Q: An exposed leucine on one helix of the target lies beneath several of the binder's hydrophobic side chains. The target is an acetyltransferase from Chloroflexota, and its partner is an 84-residue minibinder.

Target: MIAEVVIRPMTPADVAEAKLMMLTVSAGIFAPHHPAAAFINHYGPALGDVDDFQRHYGPPGGLFLVATDGATIIGTGAMRRLDDATAELRRMWLLPAYHGRGIGYRLIQELFTFARAAGYRRVRLSTSNVQQQAIRFYERLGFYRIPRYRETDDEVFMEIGLGSGE

Starting binder: SEKISAETFAKLLRRLMKRVPPEKAADVLIIIIKGVNDSEHLVEIYFFVLQSGLFSREEIRELMAVLRATSDFDDYIREKFASN

The two are predicted to dock like this:
């Protein structure tokens, strides 16, 4: 029997594993030769928005999705309000073993469907400039680069219009 | 009984798994999972399963099911990340 990846809203029961999964993907990118437990202990507190995901990403203006394969969280994606017309794409993570199967596309399309239904006219994101594969993925979807909209080091800021005829 | 650090465990795991034929890697790791009780070692196994590049998606599903069924992994991560 072939198991399918399921995309669904995050629940409070998912928080611990979602944080671990995000830290695990992050450790593989930024600290691939360090023990995972040490990385997770040091950087775990930085995920306060995930701990309080209902406040940061809850209805009506936000959504937090997990992608699962069986019981395992293998991907995430979230949308939050920046202003009445602009949403922000956040917490887009996907385990490397799951790349190349359209799962990232499925996550972001569900988030775009939400954003359109919620009345947003555009979606913004920022990502580390070392995340060239992610940047290329966003560019292929139609995101274009914009000036920074917050103070960060070494990040790329991007935007896409919703509901265009393109 | 010796308690080894997560760092030492991770290094030993990587060295062992380099010597295992790829077609046996999941079976060997299942044996290791069933014998490990240290919560930080279970997290290192979690990281290895998901980030080593050695396992198919089907093998990842199986390994994670074994990890959850035979250890305190889920309880540990819930307690570790539940209070913020």
């Amino acid at each position: 029997m072939i198991a399918e990846v399921v995309i669904r809203p995050m629940t409070p029961a998912d928080v611990a594993e979602a944080k671990l999964m995000m830290l695990t993907v992050s450790a593989g990118i930024f600290a691939p030769h360090h023990p995972a437990a040490a990385f997770i202990n040091h950087y775990g507190p930085a995920l306060g928005d995930v701990d309080d995901f209902q406040r940061h990403y809850g209805p009506p203006g936000g959504l937090f999705l997990v992608a699962t394969d069986g019981a395992t969280i293998i991907g995430t994606g979230a949308m939050r309000r920046l202003d009445d017309a602009t949403a922000e794409l956040r917490r887009m993570w996907l385990l490397p073993a799951y790349h190349g199967r359209g799962i990232g596309y499925r996550l972001i399309q569900e988030l775009f469907t939400f954003a359109r239904a919620a009345g947003y006219r555009r979606v913004r994101l920022s990502t580390s400039n070392v995340q060239q594969q992610a940047i290329r993925f966003y560019e292929r979807l139609g995101f274009y680069r914009i000036p920074r909209y917050r103070e960060t080091d070494d990040e790329v800021f991007m935007e896409i219009g919703l509901g265009s005829g393109e | 009984s010796e308690k080894i650090s997560a760092e030492t465990f991770a290094k030993l795991l990587r060295r062992l798994m380099k010597r295992v034929p790829p077609e046996k890697a999941a079976d060997v790791l299942i044996i290791i999972i069933k014998g490990v009780n240290d919560s930080e070692h279970l997290v290192e196994i979690y990281f290895f399963v998901l980030q080593s590049g050695l396992f198919s998606r089907e093998e990842i599903r199986e390994l994670m099911a074994v990890l959850r069924a035979t250890s305190d992994f889920d309880d540990y991560i819930r307690e570790k990340f539940a209070s913020n």

What is the evidence on how they bind?

A: Every structure and outcome here is predicted, and none is measured. Each step is compared with the baseline, the best design so far.

Q: Binder E7, in helix 1, rests against target P35, while K80, in helix 5, grazes target I40 and N41. Is the binder improved by E7->A/K80->S?

A: It appears not; predicted binding worsens, and the baseline stays. A7 still meets P35, but S80 has no stable contact, and binder Y46 loses target T24. Neither change can be blamed alone.

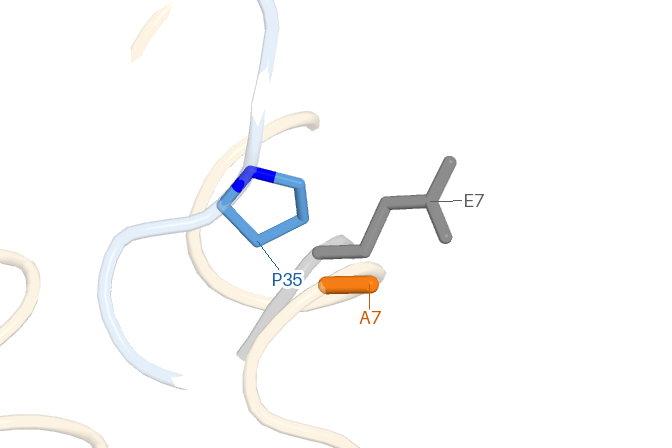
E7->A beside target P35, with the old side chain gray, the new one orange and target residues blue. In every panel, a dashed line is a polar contact in that particular model; a bond that most other predictions lack is treated as absent in the text.

Q: Binder L50, in helix 3, touches target L95, and F81, in helix 5, nestles among target A16, K19, L20, L23 and I40. Does L50->V/F81->H help or hurt?

A: It hurts badly in the prediction and is dropped. V50 keeps L95, but H81 reaches only A16. Polar histidine probably suits this largely hydrophobic patch poorly, though its effect is not isolated.

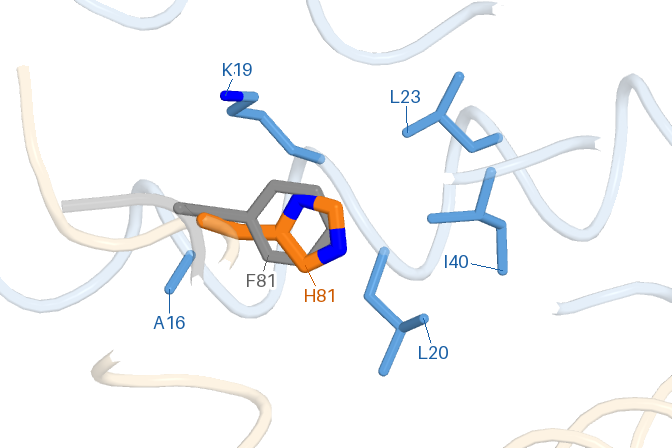
F81->H with target A16, K19, L20, L23 and I40.

Q: In binder helix 4, R57 hydrogen-bonds to the target's A97 backbone and lies against Y98 and R101. Binder R68 forms a salt bridge with target E17, touches A71 and hydrogen-bonds to T72. Explain what R57->K/R68->Q does to binding.

A: It greatly impairs predicted binding, so the baseline stands. K57 loses the backbone bond, and Q68 only brushes E17. Glutamine is shorter than arginine and uncharged, which plausibly explains the lost links at 68.

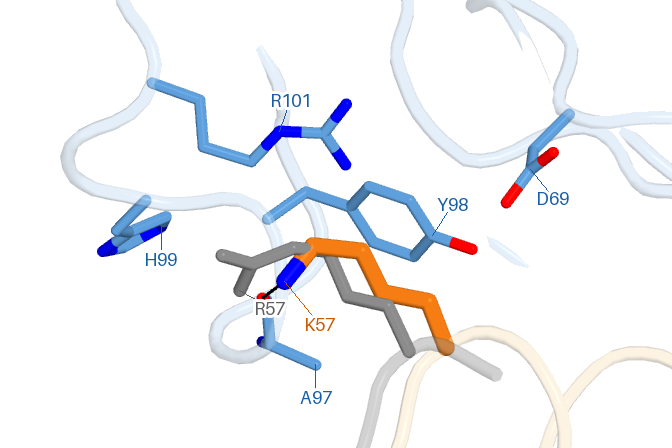
R57->K with target D69, A97, Y98, H99 and R101.

Q: Is R57->K alone, replacing the arginine bonded to target A97, an upgrade or a downgrade?

A: A predicted downgrade, also discarded. Lysine gives up that bond while keeping a positive charge near target R101. The penalty is smaller than for the pair, suggesting that R68->Q does harm of its own.

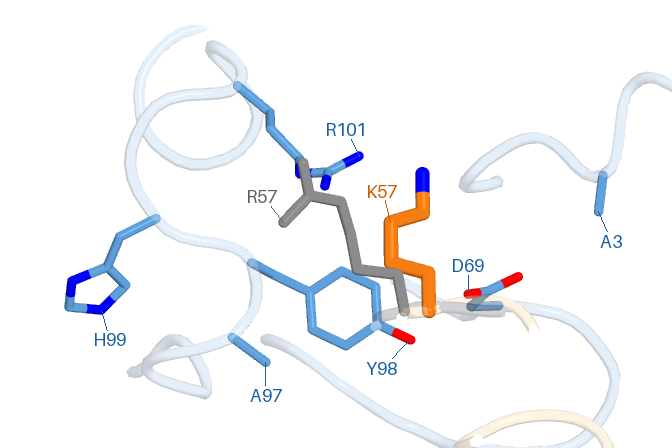
R57->K with target A3, D69, A97, Y98, H99 and R101.

Q: Should R57->P, at that same spot beside target A97, Y98 and R101, go into the affinity-maturation round?

A: Yes; it seems to boost predicted binding and becomes the baseline. P57 fits against all three residues. Like lysine, it lacks the bond to A97, but it stays in contact with that residue and removes the likely repulsion from R101.

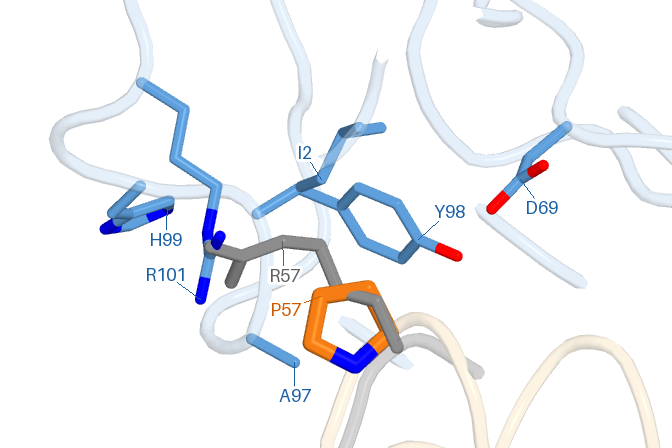
R57->P with target I2, D69, A97, Y98, H99 and R101.

Q: Binder E44, in helix 3, hydrogen-bonds to the backbone of target A36 and A37. R61, in helix 4, forms a salt bridge with target D69. Is the binder improved by E44->D/R61->T?

A: It appears not; computed binding is about the same, and neither is kept. D44 hardly reaches its partners, and T61 touches D69 without the bridge. New contacts from binder Y46 to target M21 and binder I77 to target A16 may compensate.

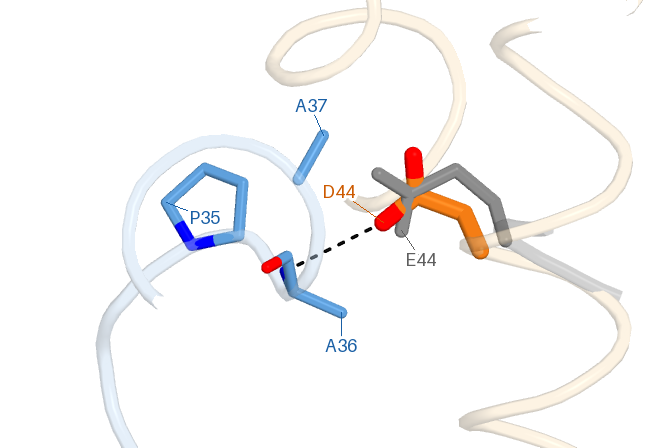
E44->D with target P35, A36 and A37.

Q: Binder Y46, in helix 3, lies on target L20 and T24, and M64, in helix 4, on target T72. Does Y46->R/M64->T help or hurt?

A: It hurts predicted binding severely and is set aside. R46 keeps L20 and pairs with target E17, while T64 scarcely reaches T72. Binder R68 loses both its bridge to E17 and its bond to T72. The new arginine may compete with R68, although the shorter side chain at 64 could contribute.

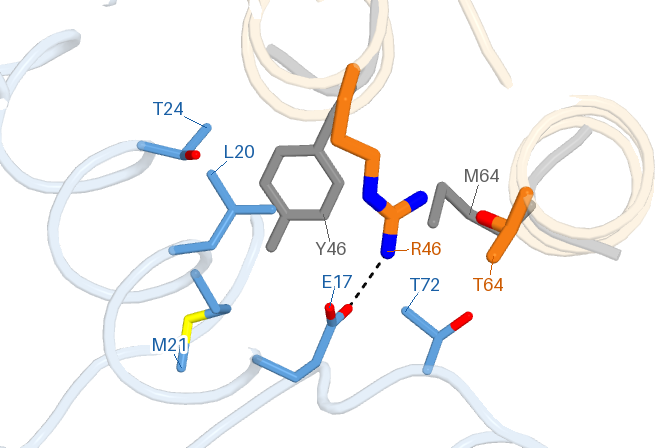
Y46->R/M64->T with target E17, L20, M21, T24 and T72.

Q: Explain what E44->D does alone, given the glutamate's bonds to target A36 and A37.

A: It leaves modelled binding essentially unchanged, so E44 stays. Aspartate, one carbon shorter, only skims those alanines, while binder I77 again picks up target A16. The backbone bonds appear dispensable.

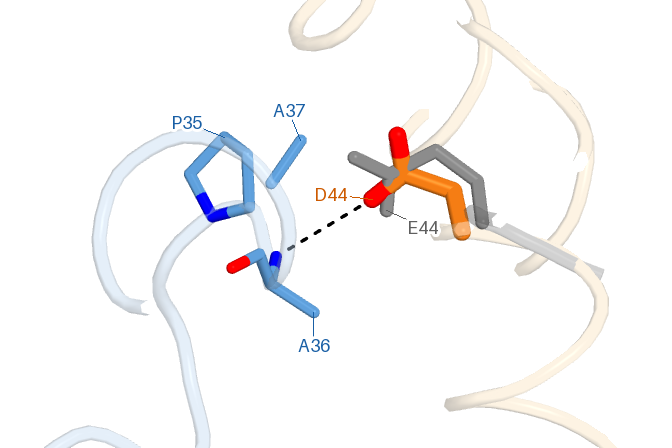
E44->D beside target P35, A36 and A37.

Q: Binder Q51, in helix 3, touches target T24 and bonds to its backbone. In this baseline, F81 contacts target A16, L20 and I40. Is Q51->M/F81->L an upgrade or a downgrade?

A: Neither; it is a predicted sideways move and is not adopted. M51 trades T24 for target V25 and P96. L81 keeps A16 and L20, loses I40, and bonds through its backbone to target K19. Gains and losses may cancel.

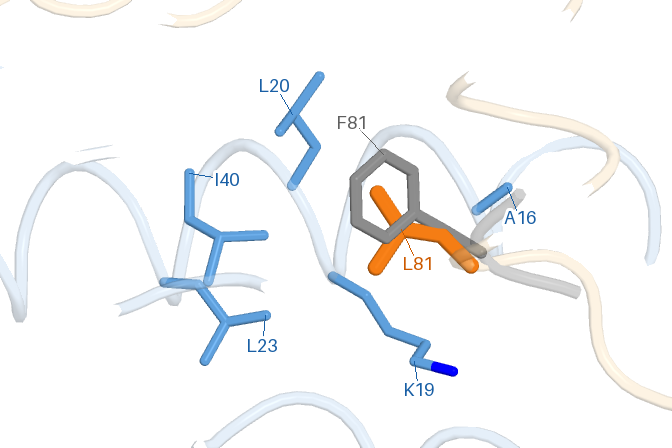
F81->L with target A16, K19, L20, L23 and I40.

Q: Binder F47, in helix 3, meets target T24, A27 and A36, and I77, in helix 5, meets target E17 and L20. Should F47->L/I77->V go into affinity maturation?

A: It is optional; predicted binding seems unaffected, and the baseline holds. L47 contacts target T24, A36 and I40, and V77 contacts A16 and L20. These smaller hydrophobic side chains apparently cover the surface well enough.

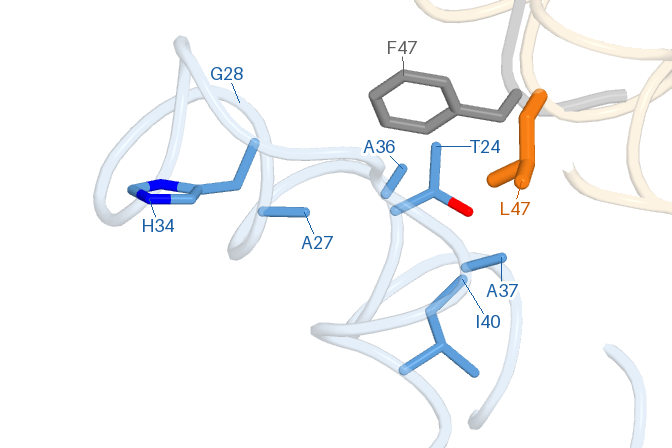
F47->L with target T24, A27, G28, H34, A36, A37 and I40.

Q: Binder E58, in helix 4, has no lasting contact with the target. Is the binder improved by E58->R?

A: It appears not; the prediction hardly moves, and E58 remains. Arginine finds no stable partner either, which probably explains why reversing the charge matters so little.

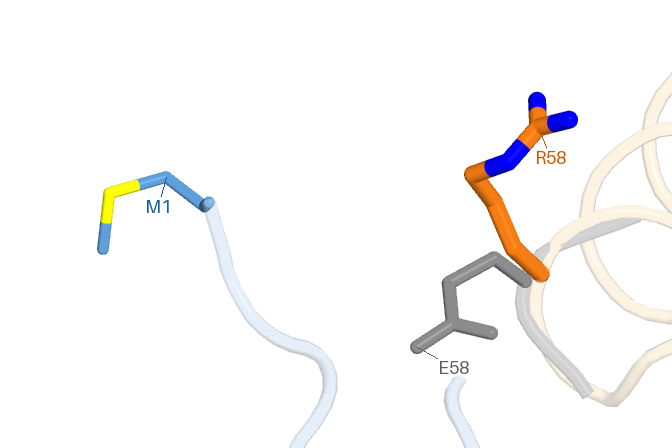
E58->R with target M1.

Q: Binder S83, in a loop near the chain's end, leans on target D51. Does S83->G help or hurt?

A: Neither, by the prediction, so serine stays. Glycine has only glancing contact with target K19 and D51, suggesting that the serine's contact contributes little.

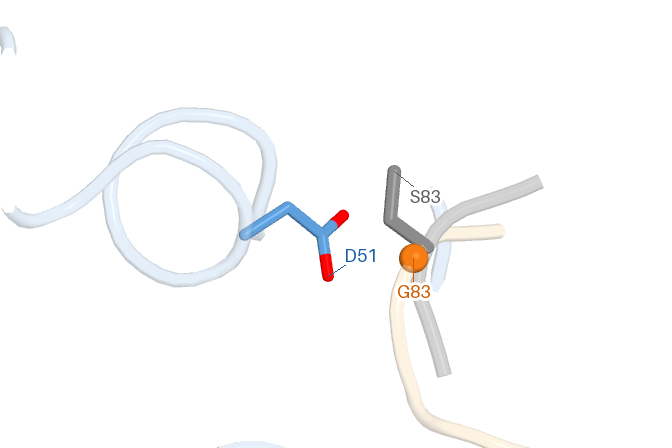
S83->G with target D51.

Q: Binder L50 now sits against target T24 and L95, and F81 against target A16, L20 and I40. Explain what L50->V/F81->L does to binding.

A: It enhances predicted binding, and both changes enter the baseline. V50 keeps its partners, while L81 holds A16 and L20 and adds the backbone bond to target K19. Binder Y46, F47 and Q51 gain target M21, I40 and G28, respectively, though some contacts disappear, including binder M64 with target T72.

The smaller side chains may let helix 3 settle more snugly. Neither earns sole credit: V50 also appears in the much poorer design with H81, and L81 in the neutral one with M51.

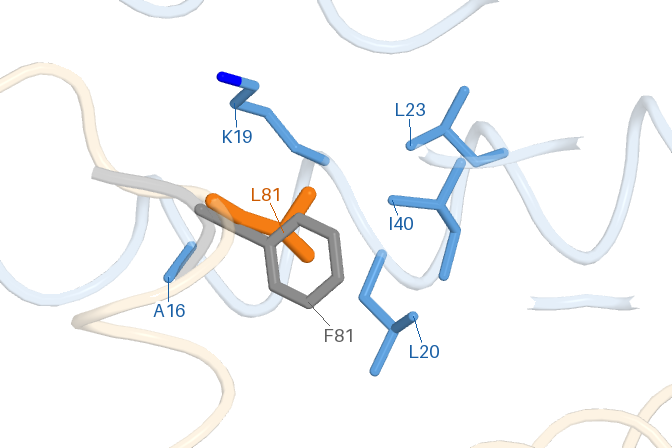
F81->L among target A16, K19, L20, L23 and I40.

Q: Binder E58 now just grazes target M1. Is E58->D an upgrade or a downgrade?

A: Neither; predicted binding stays level, and the baseline keeps E58. Aspartate hydrogen-bonds to the backbone of M1, while binder E44 loses its bond to target A37. A bond at the target's probably mobile terminus may be worth little.

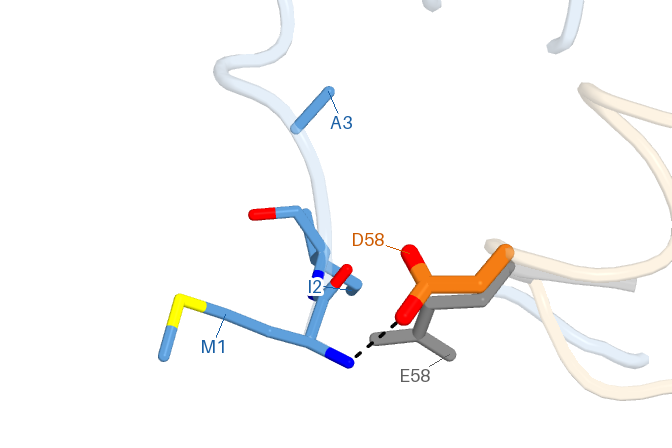
E58->D with target M1, I2 and A3.

Q: Binder P57 contacts target A97, Y98 and R101, and its backbone now bonds to Y98. Should P57->K go into affinity maturation?

A: No; it seems to undermine predicted binding, so proline stays. Lysine loses the A97 contact and the Y98 bond, and it returns a positive charge to the neighborhood of R101. That fits the earlier inference of repulsion there.

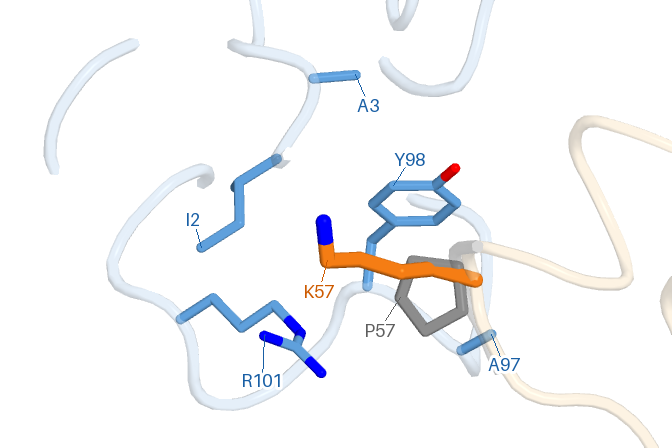
P57->K with target I2, A3, A97, Y98 and R101.

Q: Which design comes out best overall?

A: The one carrying L50->V/R57->P/F81->L. It is predicted to bind better than the starting design, and its interface is modelled with confidence.

Final binder: SEKISAETFAKLLRRLMKRVPPEKAADVLIIIIKGVNDSEHLVEIYFFVVQSGLFSPEEIRELMAVLRATSDFDDYIREKLASN

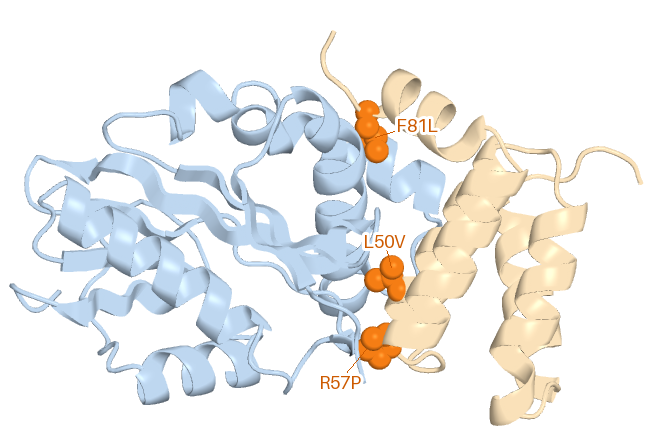
The whole final complex, with the target pale blue, the binder pale orange and the side chains changed from the start as orange spheres.

Q: What does this target want from a binder?

A: The predictions favor hydrophobic cover over target L20, T24 and their neighbors, supplied by binder Y46, F47, V50, F73, I77 and L81. Bulk seems less important than nonpolar character, since smaller side chains are tolerated together at 47 and 77 and favored together at 50 and 81. Beside that patch, they favor arginine at binder position 68, reaching target E17 and T72, and uncharged proline at 57, against target A97, Y98 and R101. Binder positions 44, 58, 61 and 83 tolerate the changes tried.

They disfavor lysine at 57. Paired changes also argue, less certainly, against histidine at 81, glutamine at 68, arginine at 46 with threonine at 64, and shortening both E7 and K80.